# Shaping a minibinder against a bacterial glutathione peroxidase

An arginine sits in a loop of this bacterial glutathione peroxidase, offering a positive charge at its tip and a long stem to lean against. More arginines follow in the same loop, and nearby strands present valines and leucines. The binder facing this surface is a helical protein of 82 residues. All structures and outcomes here are computed, so any change in binding is a prediction rather than a measurement.

Target sequence: MTDVLPDRLCVDPDSPFHDADVLAKGIGVRFKGEEKTNVEEYCVSEGWVRLAVGNRVDRRGKALTVKLQGPVEPYVKGE

Starting binder: SKKNKSGFTPDELEEIIQDASYIQEDLEEALRAAEAAGASATIIAIIRAGLNIIYNILEILIDNWIEALEENEGAKGKKKYF

Folding the sequences together gives this model.
Amino acid sequence: MTDVLPDRLCVDPDSPFHDADVLAKGIGVRFKGEEKTNVEEYCVSEGWVRLAVGNRVDRRGKALTVKLQGPVEPYVKGE
Amino acid sequence: SKKNKSGFTPDELEEIIQDASYIQEDLEEALRAAEAAGASATIIAIIRAGLNIIYNILEILIDNWIEALEENEGAKGKKKYF
């Protein structure tokens, strides 16, 4: 059995789930069976992806992000 | 493979997404509160159904937003995502 990709990964270097070595491999994300672009963070075990939405802010004044719930499959891009 | 239809710009969609995301947050808080209070399975199921609806709405809005961005200048939101 192989543990190729982390359960949770974030492109934001300020995130505790940021992993530059993993991200350097070129990571793609399938969400609900379809390739999803614009994903900032994913979590397989909890079943979500998160996207930053333009320059909007949330109620706390932080960058607006949206979590979509559903099956998540990360993969290494290419072959 | 959708185009910007009927006059929704990326900025207009971002505003609608912002409003919908507040509803999502409220429902998630409601679910946590109901679970902590030991609410009935029926109440929990109603809140989860509402969350499923808002998740589907947000997914549709996000897809439309990405396509609207592409229609204006191609896929511009580079970097900061997978």

That arginine is the target's R56. The binder's first helix runs along its loop, the second crosses the target's V66 and L68, and the tail ends in a hydrophobic pocket. Each trial alters the reference, meaning the best design so far.

## Trial 1: E15->I + E29->Q + I62->Q

This combination scores below the starting design. I15 leans on the target's R56 as the glutamate did, and position 29 has no lasting contact either way. Q62 touches the target's L51 as well as V66, but brings a polar amide against nonpolar side chains. The binder's D11 also loses a hydrogen bond to R56, and no single change can be blamed.

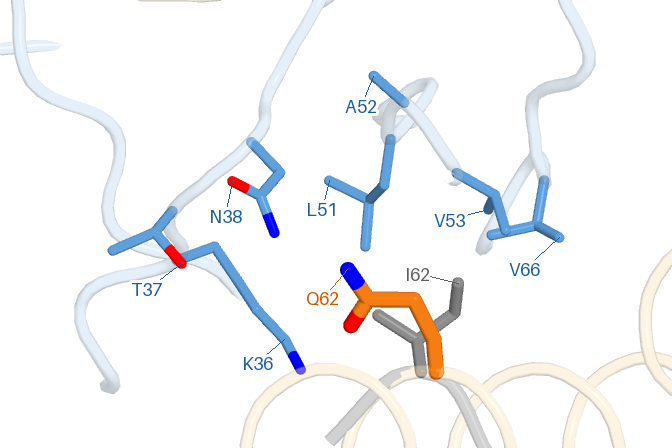
I62->Q near the target's L51, V53 and V66, with the old side chain gray, the new one orange and target residues blue. Each close-up shows one of several predicted models, with close polar atoms joined by dashes; the text goes by what most predictions agree on, which may be fewer bonds.

## Trial 2: E15->D

E15->D is predicted to be tolerated, with no clear gain. The shorter acid forms a salt bridge with the target's R56, as does the binder's E14, while Q18 stops resting against that arginine. The reference stays.

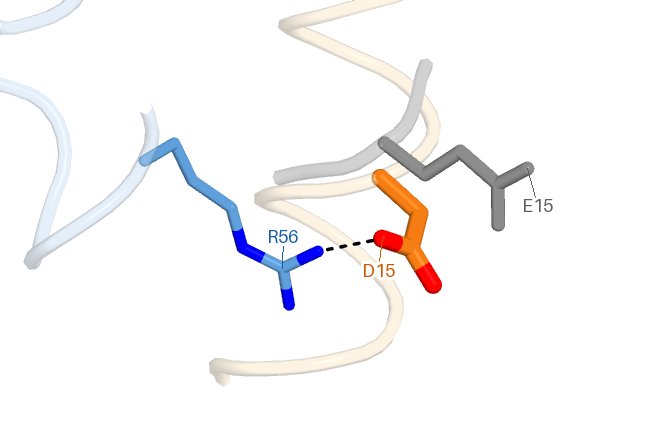
E15->D beside the target's R56.

## Trial 3: E25->G

Glycine here scores level with the reference. It gives up a salt bridge to the target's R60 but removes a negative charge from beside the target's D58, and these effects may cancel. Elsewhere, the binder's Q24 and E28 reach the target's K67.

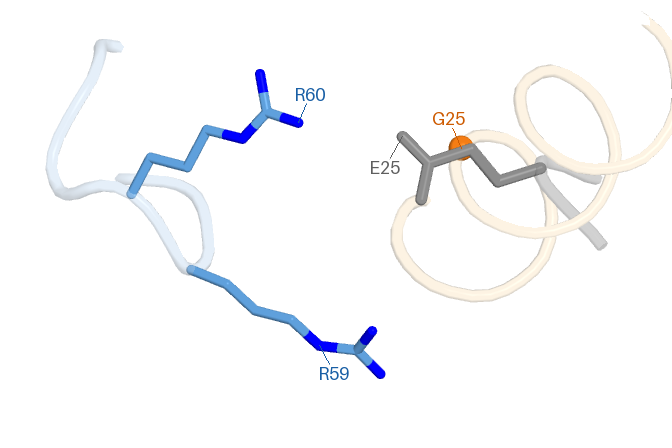
E25->G with the target's R59 and R60.

## Trial 4: E14->T + I17->T + E59->R

These changes are expected to reduce affinity. The binder shifts, and both threonines touch the target's L64, leaving the V53 that their predecessors covered. On the second helix, arginine replaces a salt bridge to the target's K32 with a like-charge encounter. Either effect could contribute, and new hydrogen bonds from the binder's Y55 do not make up the loss.

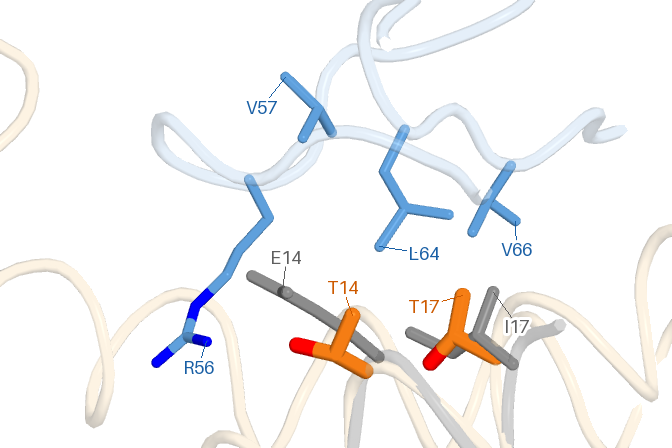
E14->T + I17->T near the target's R56, V57, L64 and V66, with the old binder laid onto the new pose.

## Trial 5: L58->F + F82->Y

The pair scores about the same as the reference. F58 keeps the leucine's contact with the target's V66. F82 nestles among the target's L9, V11, L23, I27 and V29, with a backbone hydrogen bond to V39, whereas Y82 makes no persistent contact. A hydroxyl may suit that greasy pocket poorly, but the contacts do not explain why leaving costs so little.

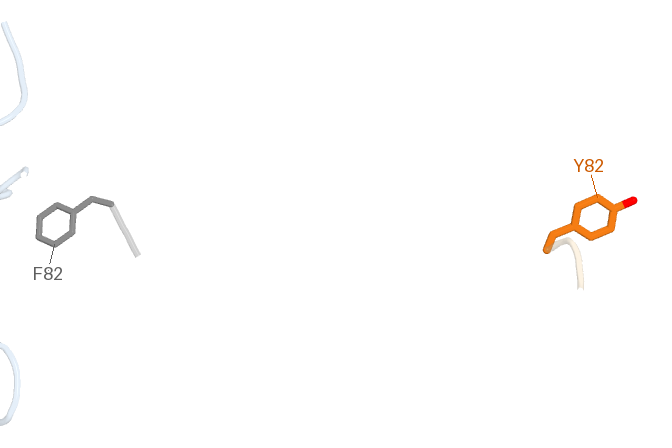
F82->Y, with the old binder laid onto the new pose and no target residue close enough to draw.

## Trial 6: Y22->M

Methionine is predicted to leave binding much as it was. The tyrosine donates a hydrogen bond to the backbone of the target's V57 and lies against D58 and R59. M22 keeps the R59 contact and hydrogen-bonds to it through the backbone, so the ring seems dispensable.

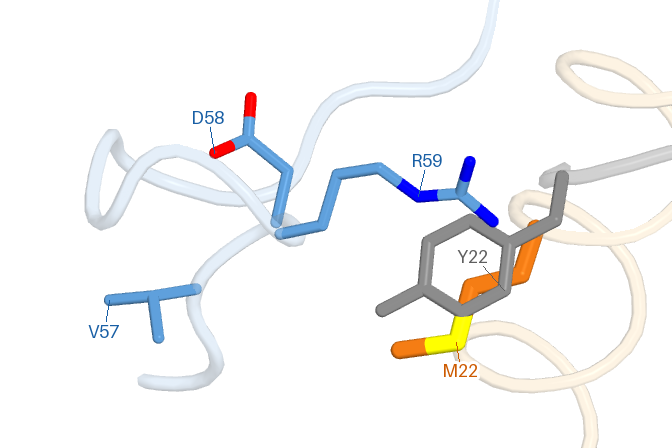
Y22->M beside the target's V57, D58 and R59.

## Trial 7: E15->Y

E15->Y is expected neither to help nor to hurt. Tyrosine rests against the target's R56 as glutamate does, suggesting that position 15 has room and does not require a charge.

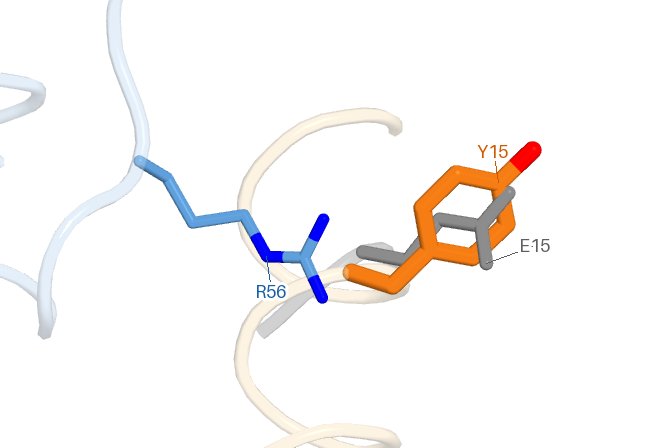
E15->Y next to the target's R56.

## Trial 8: I17->K + N56->Q

This pair is predicted to be severely damaging, and the binder can no longer be placed reliably. The binder's N56 has no regular partner in the reference, while I17 sits against the target's V53. A positive charge on that nonpolar spot, near the target's R56, is the likelier cause, though it is not tested alone.

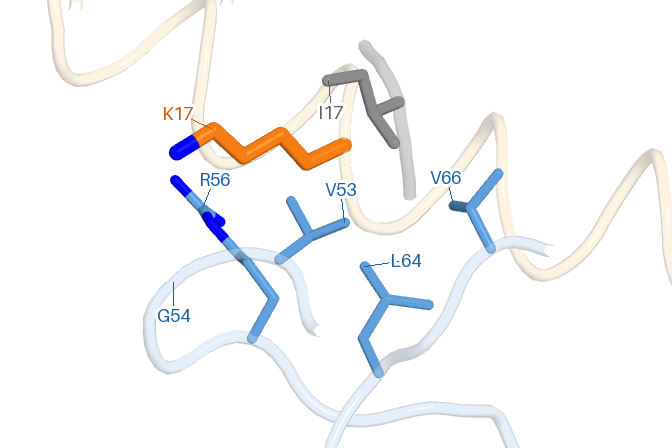
I17->K near the target's V53, R56, L64 and V66, with the variant laid onto the earlier design's pose.

## Trial 9: F82->M

F82->M scores above the reference and replaces it. Methionine keeps the hydrophobic pocket contacts and the backbone bond to the target's V39, dropping only E40. A flexible nonpolar chain may fit more comfortably than a rigid ring. The binder's E14 and E28 also pair with the target's R56 and K67, but those bridges appear in trials 3 and 5 without a gain.

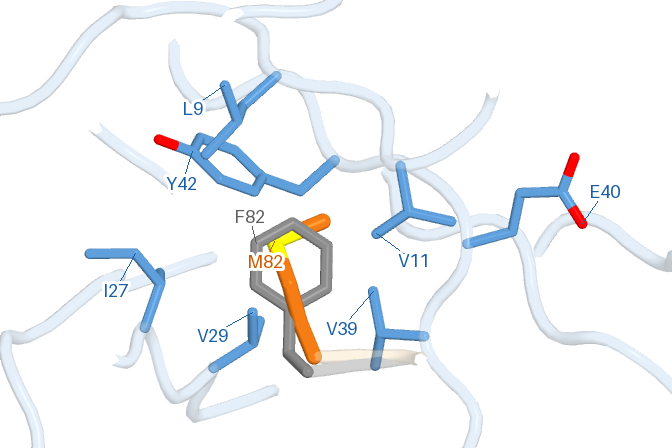
F82->M among the target's L9, V11, I27, V29, V39, E40 and Y42.

## Trial 10: E15->D + Y81->M

Together these are expected to enhance affinity, and both are carried forward. D15 turns a glancing contact with the target's R56 into a salt bridge; the binder's Q18 gains a hydrogen bond there as D11 loses its bridge. M81 leaves the tyrosine's partners, the target's N38, V39, E40 and A52, for nonpolar V11. The earlier neutral result for E15->D points toward M81, but it comes from a different reference.

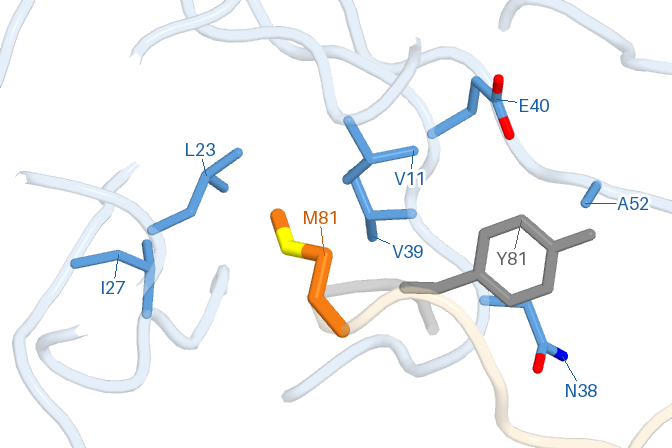
Y81->M with the target's V11, N38, V39, E40 and A52.

## Trial 11: K79->Y

This change is predicted to be tolerated and no more. The lysine, on the binder's third helix, has no stable partner. Tyrosine reaches the target's N38, but the added contact does not move the reference.

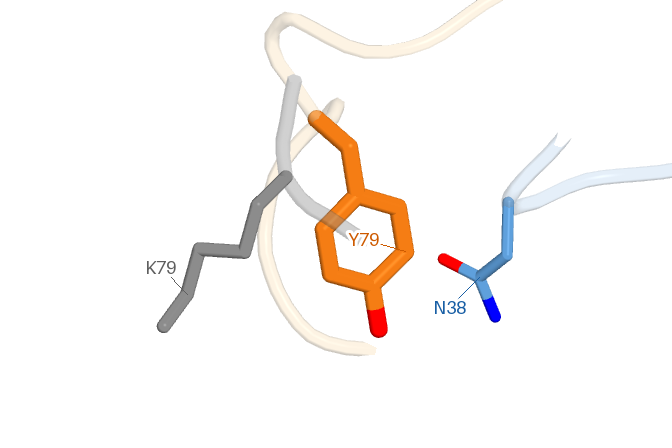
K79->Y beside the target's N38.

## Trial 12: D15->S + E25->D + D26->K

The variant scores far below the reference. S15 only grazes the target's R56, the shorter D25 loses the bridges to the target's R59 and R60, and K26 gives up its bridge to R59 while reversing the charge. Stripping so much charge pairing from an arginine-rich loop probably explains the drop.

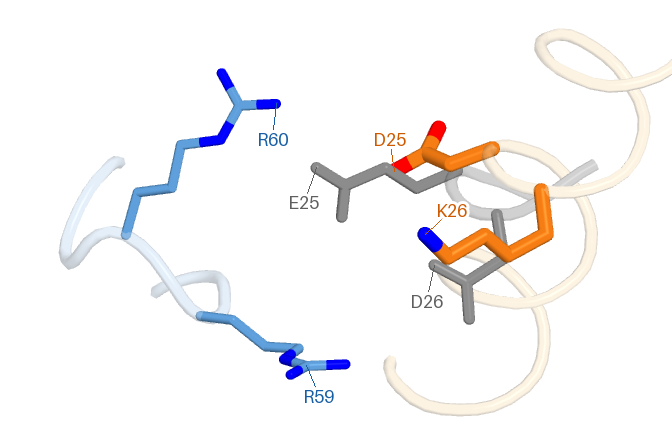
E25->D + D26->K with the target's R59 and R60.

## Trial 13: D15->N

Asparagine scores on a par with aspartate, so D15 stays. A hydrogen bond to the target's R56 stands in for the salt bridge, again suggesting that charge is optional here.

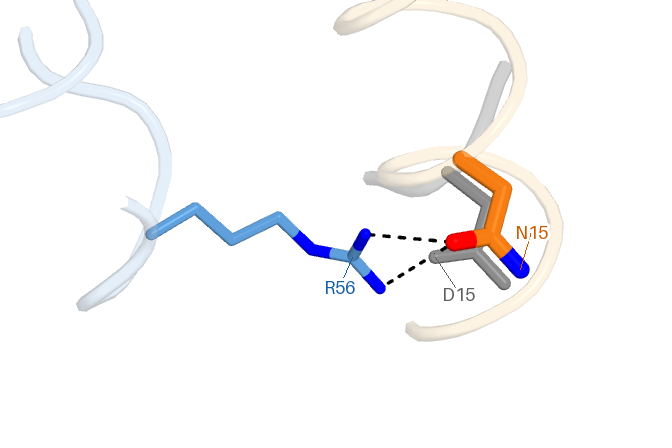
D15->N beside the target's R56.

## Trial 14: I17->W + E25->D + E28->W

These changes are expected to hurt badly, and no dependable pose emerges. Tryptophan may be too bulky for the place I17 occupies against the target's V53. The other changes disturb acids that pair with the target's R59, R60 and K67, so the cause remains open.

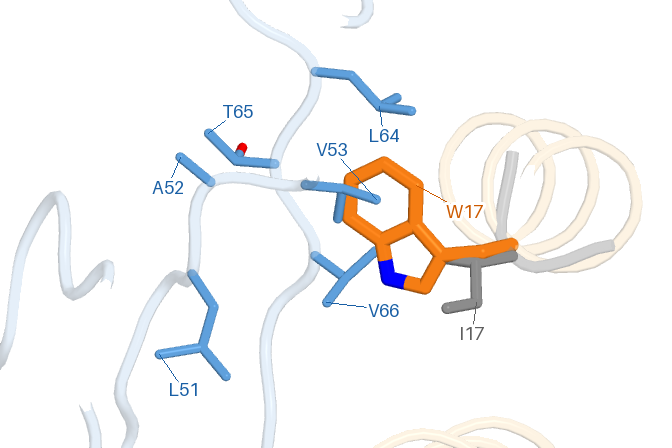
I17->W near the target's L51, V53, L64 and V66, with the variant laid onto the earlier design's pose.

## Trial 15: E25->Q + D26->N + L58->M

A large loss of affinity is predicted for this set. The binder's M58 keeps the target's V66 and adds L68, but the neutral amides lose the bridges to the target's R59 and R60. As in trial 12, both acids' contacts vanish. Since E25 alone was expendable in the starting design, D26 or the pair together may be what matters.

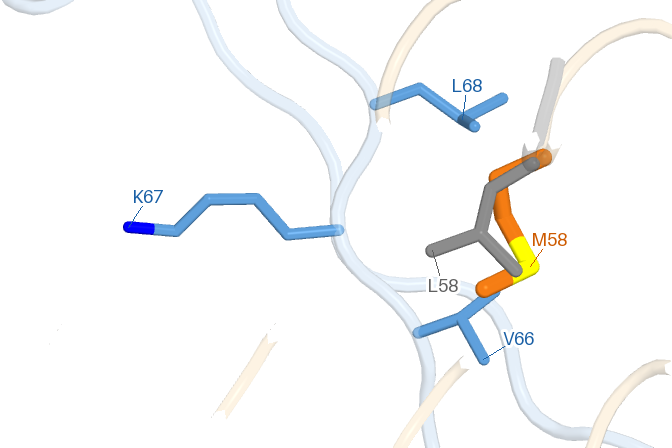
L58->M with the target's V66, K67 and L68.

## Trial 16: K78->Q

K78->Q scores alongside the reference. Neither side chain keeps in touch with the target, which fits the lack of effect.

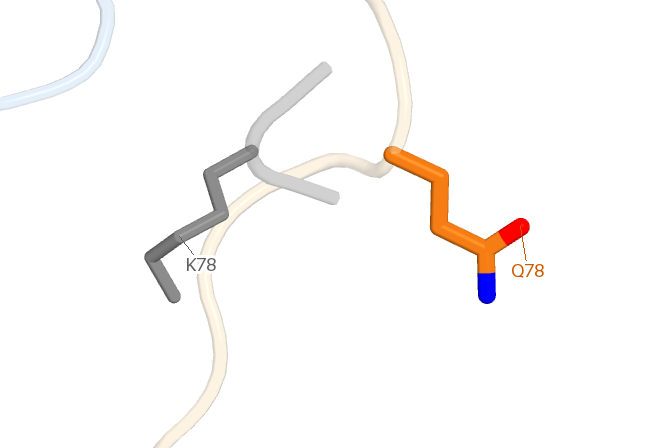
K78->Q, with the old binder laid onto the new pose and no target residue near enough to show.

## Trial 17: S21->A + I62->V + K79->Y

This set is predicted to be advantageous and becomes the reference. A21, like the serine, only brushes the target's L64, T65 and V66, but is nonpolar and favors a helix. The smaller V62 sits lightly against the target's L51 and V66, Y79 meets the target's N55, and the binder's E28 gains a bridge to the target's R50. K79->Y alone made no difference, so the smaller residues may let the helices settle better, although neither is isolated.

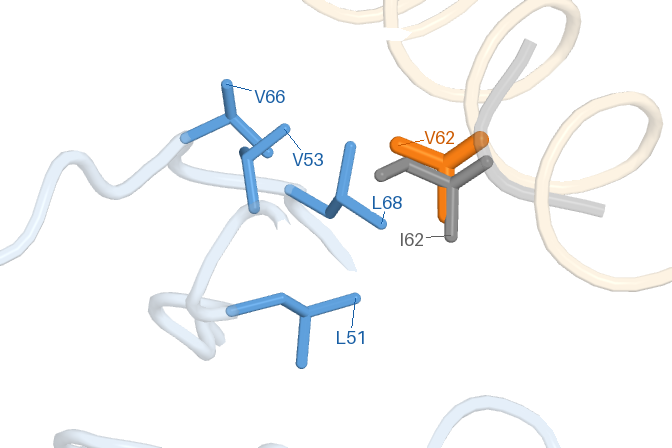
I62->V with the target's L51, V53, V66 and L68.

## The resulting design

The best design carries E15->D + S21->A + I62->V + K79->Y + Y81->M + F82->M. It scores far above the start, with a confidently modelled interface.

Final binder: SKKNKSGFTPDELEDIIQDAAYIQEDLEEALRAAEAAGASATIIAIIRAGLNIIYNILEILVDNWIEALEENEGAKGKYKMM

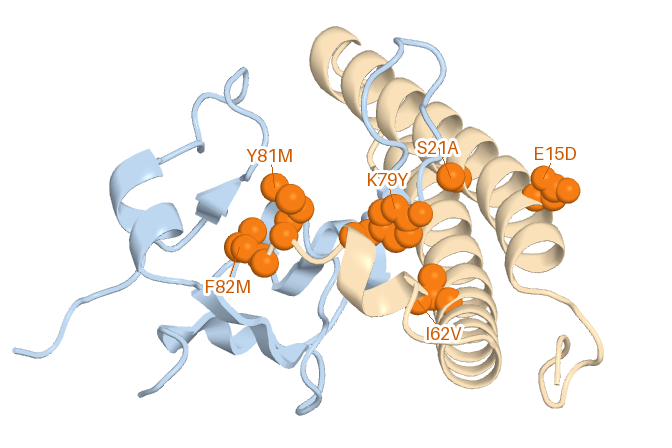
The whole final complex, with the target pale blue, the binder pale orange and side chains that differ from the start as orange spheres.

## What this target wants

The predictions favor acids facing the target's basic residues. The binder's E25 and D26 meet R59 and R60, its E28 meets R50 and K67, and its E59 and D63 meet K32 and K36. Around the target's R56 sit the binder's D11, E14, D15 and Q18, with position 15 also accepting asparagine or tyrosine.

Between these charges, the favored designs use modest nonpolar side chains: I17 against the target's V53, and A21, L58 and V62 near its V66. In the tail, methionine is preferred at 82, the only gain traced to a single change, and M81 joins it at the target's V11.

The predictions argue against losing both acids at 25 and 26, making 59 positive, putting a polar, charged or bulky residue at 17, or placing an amide at 62. Each warning comes from combined changes, so the individual contributions remain inferences.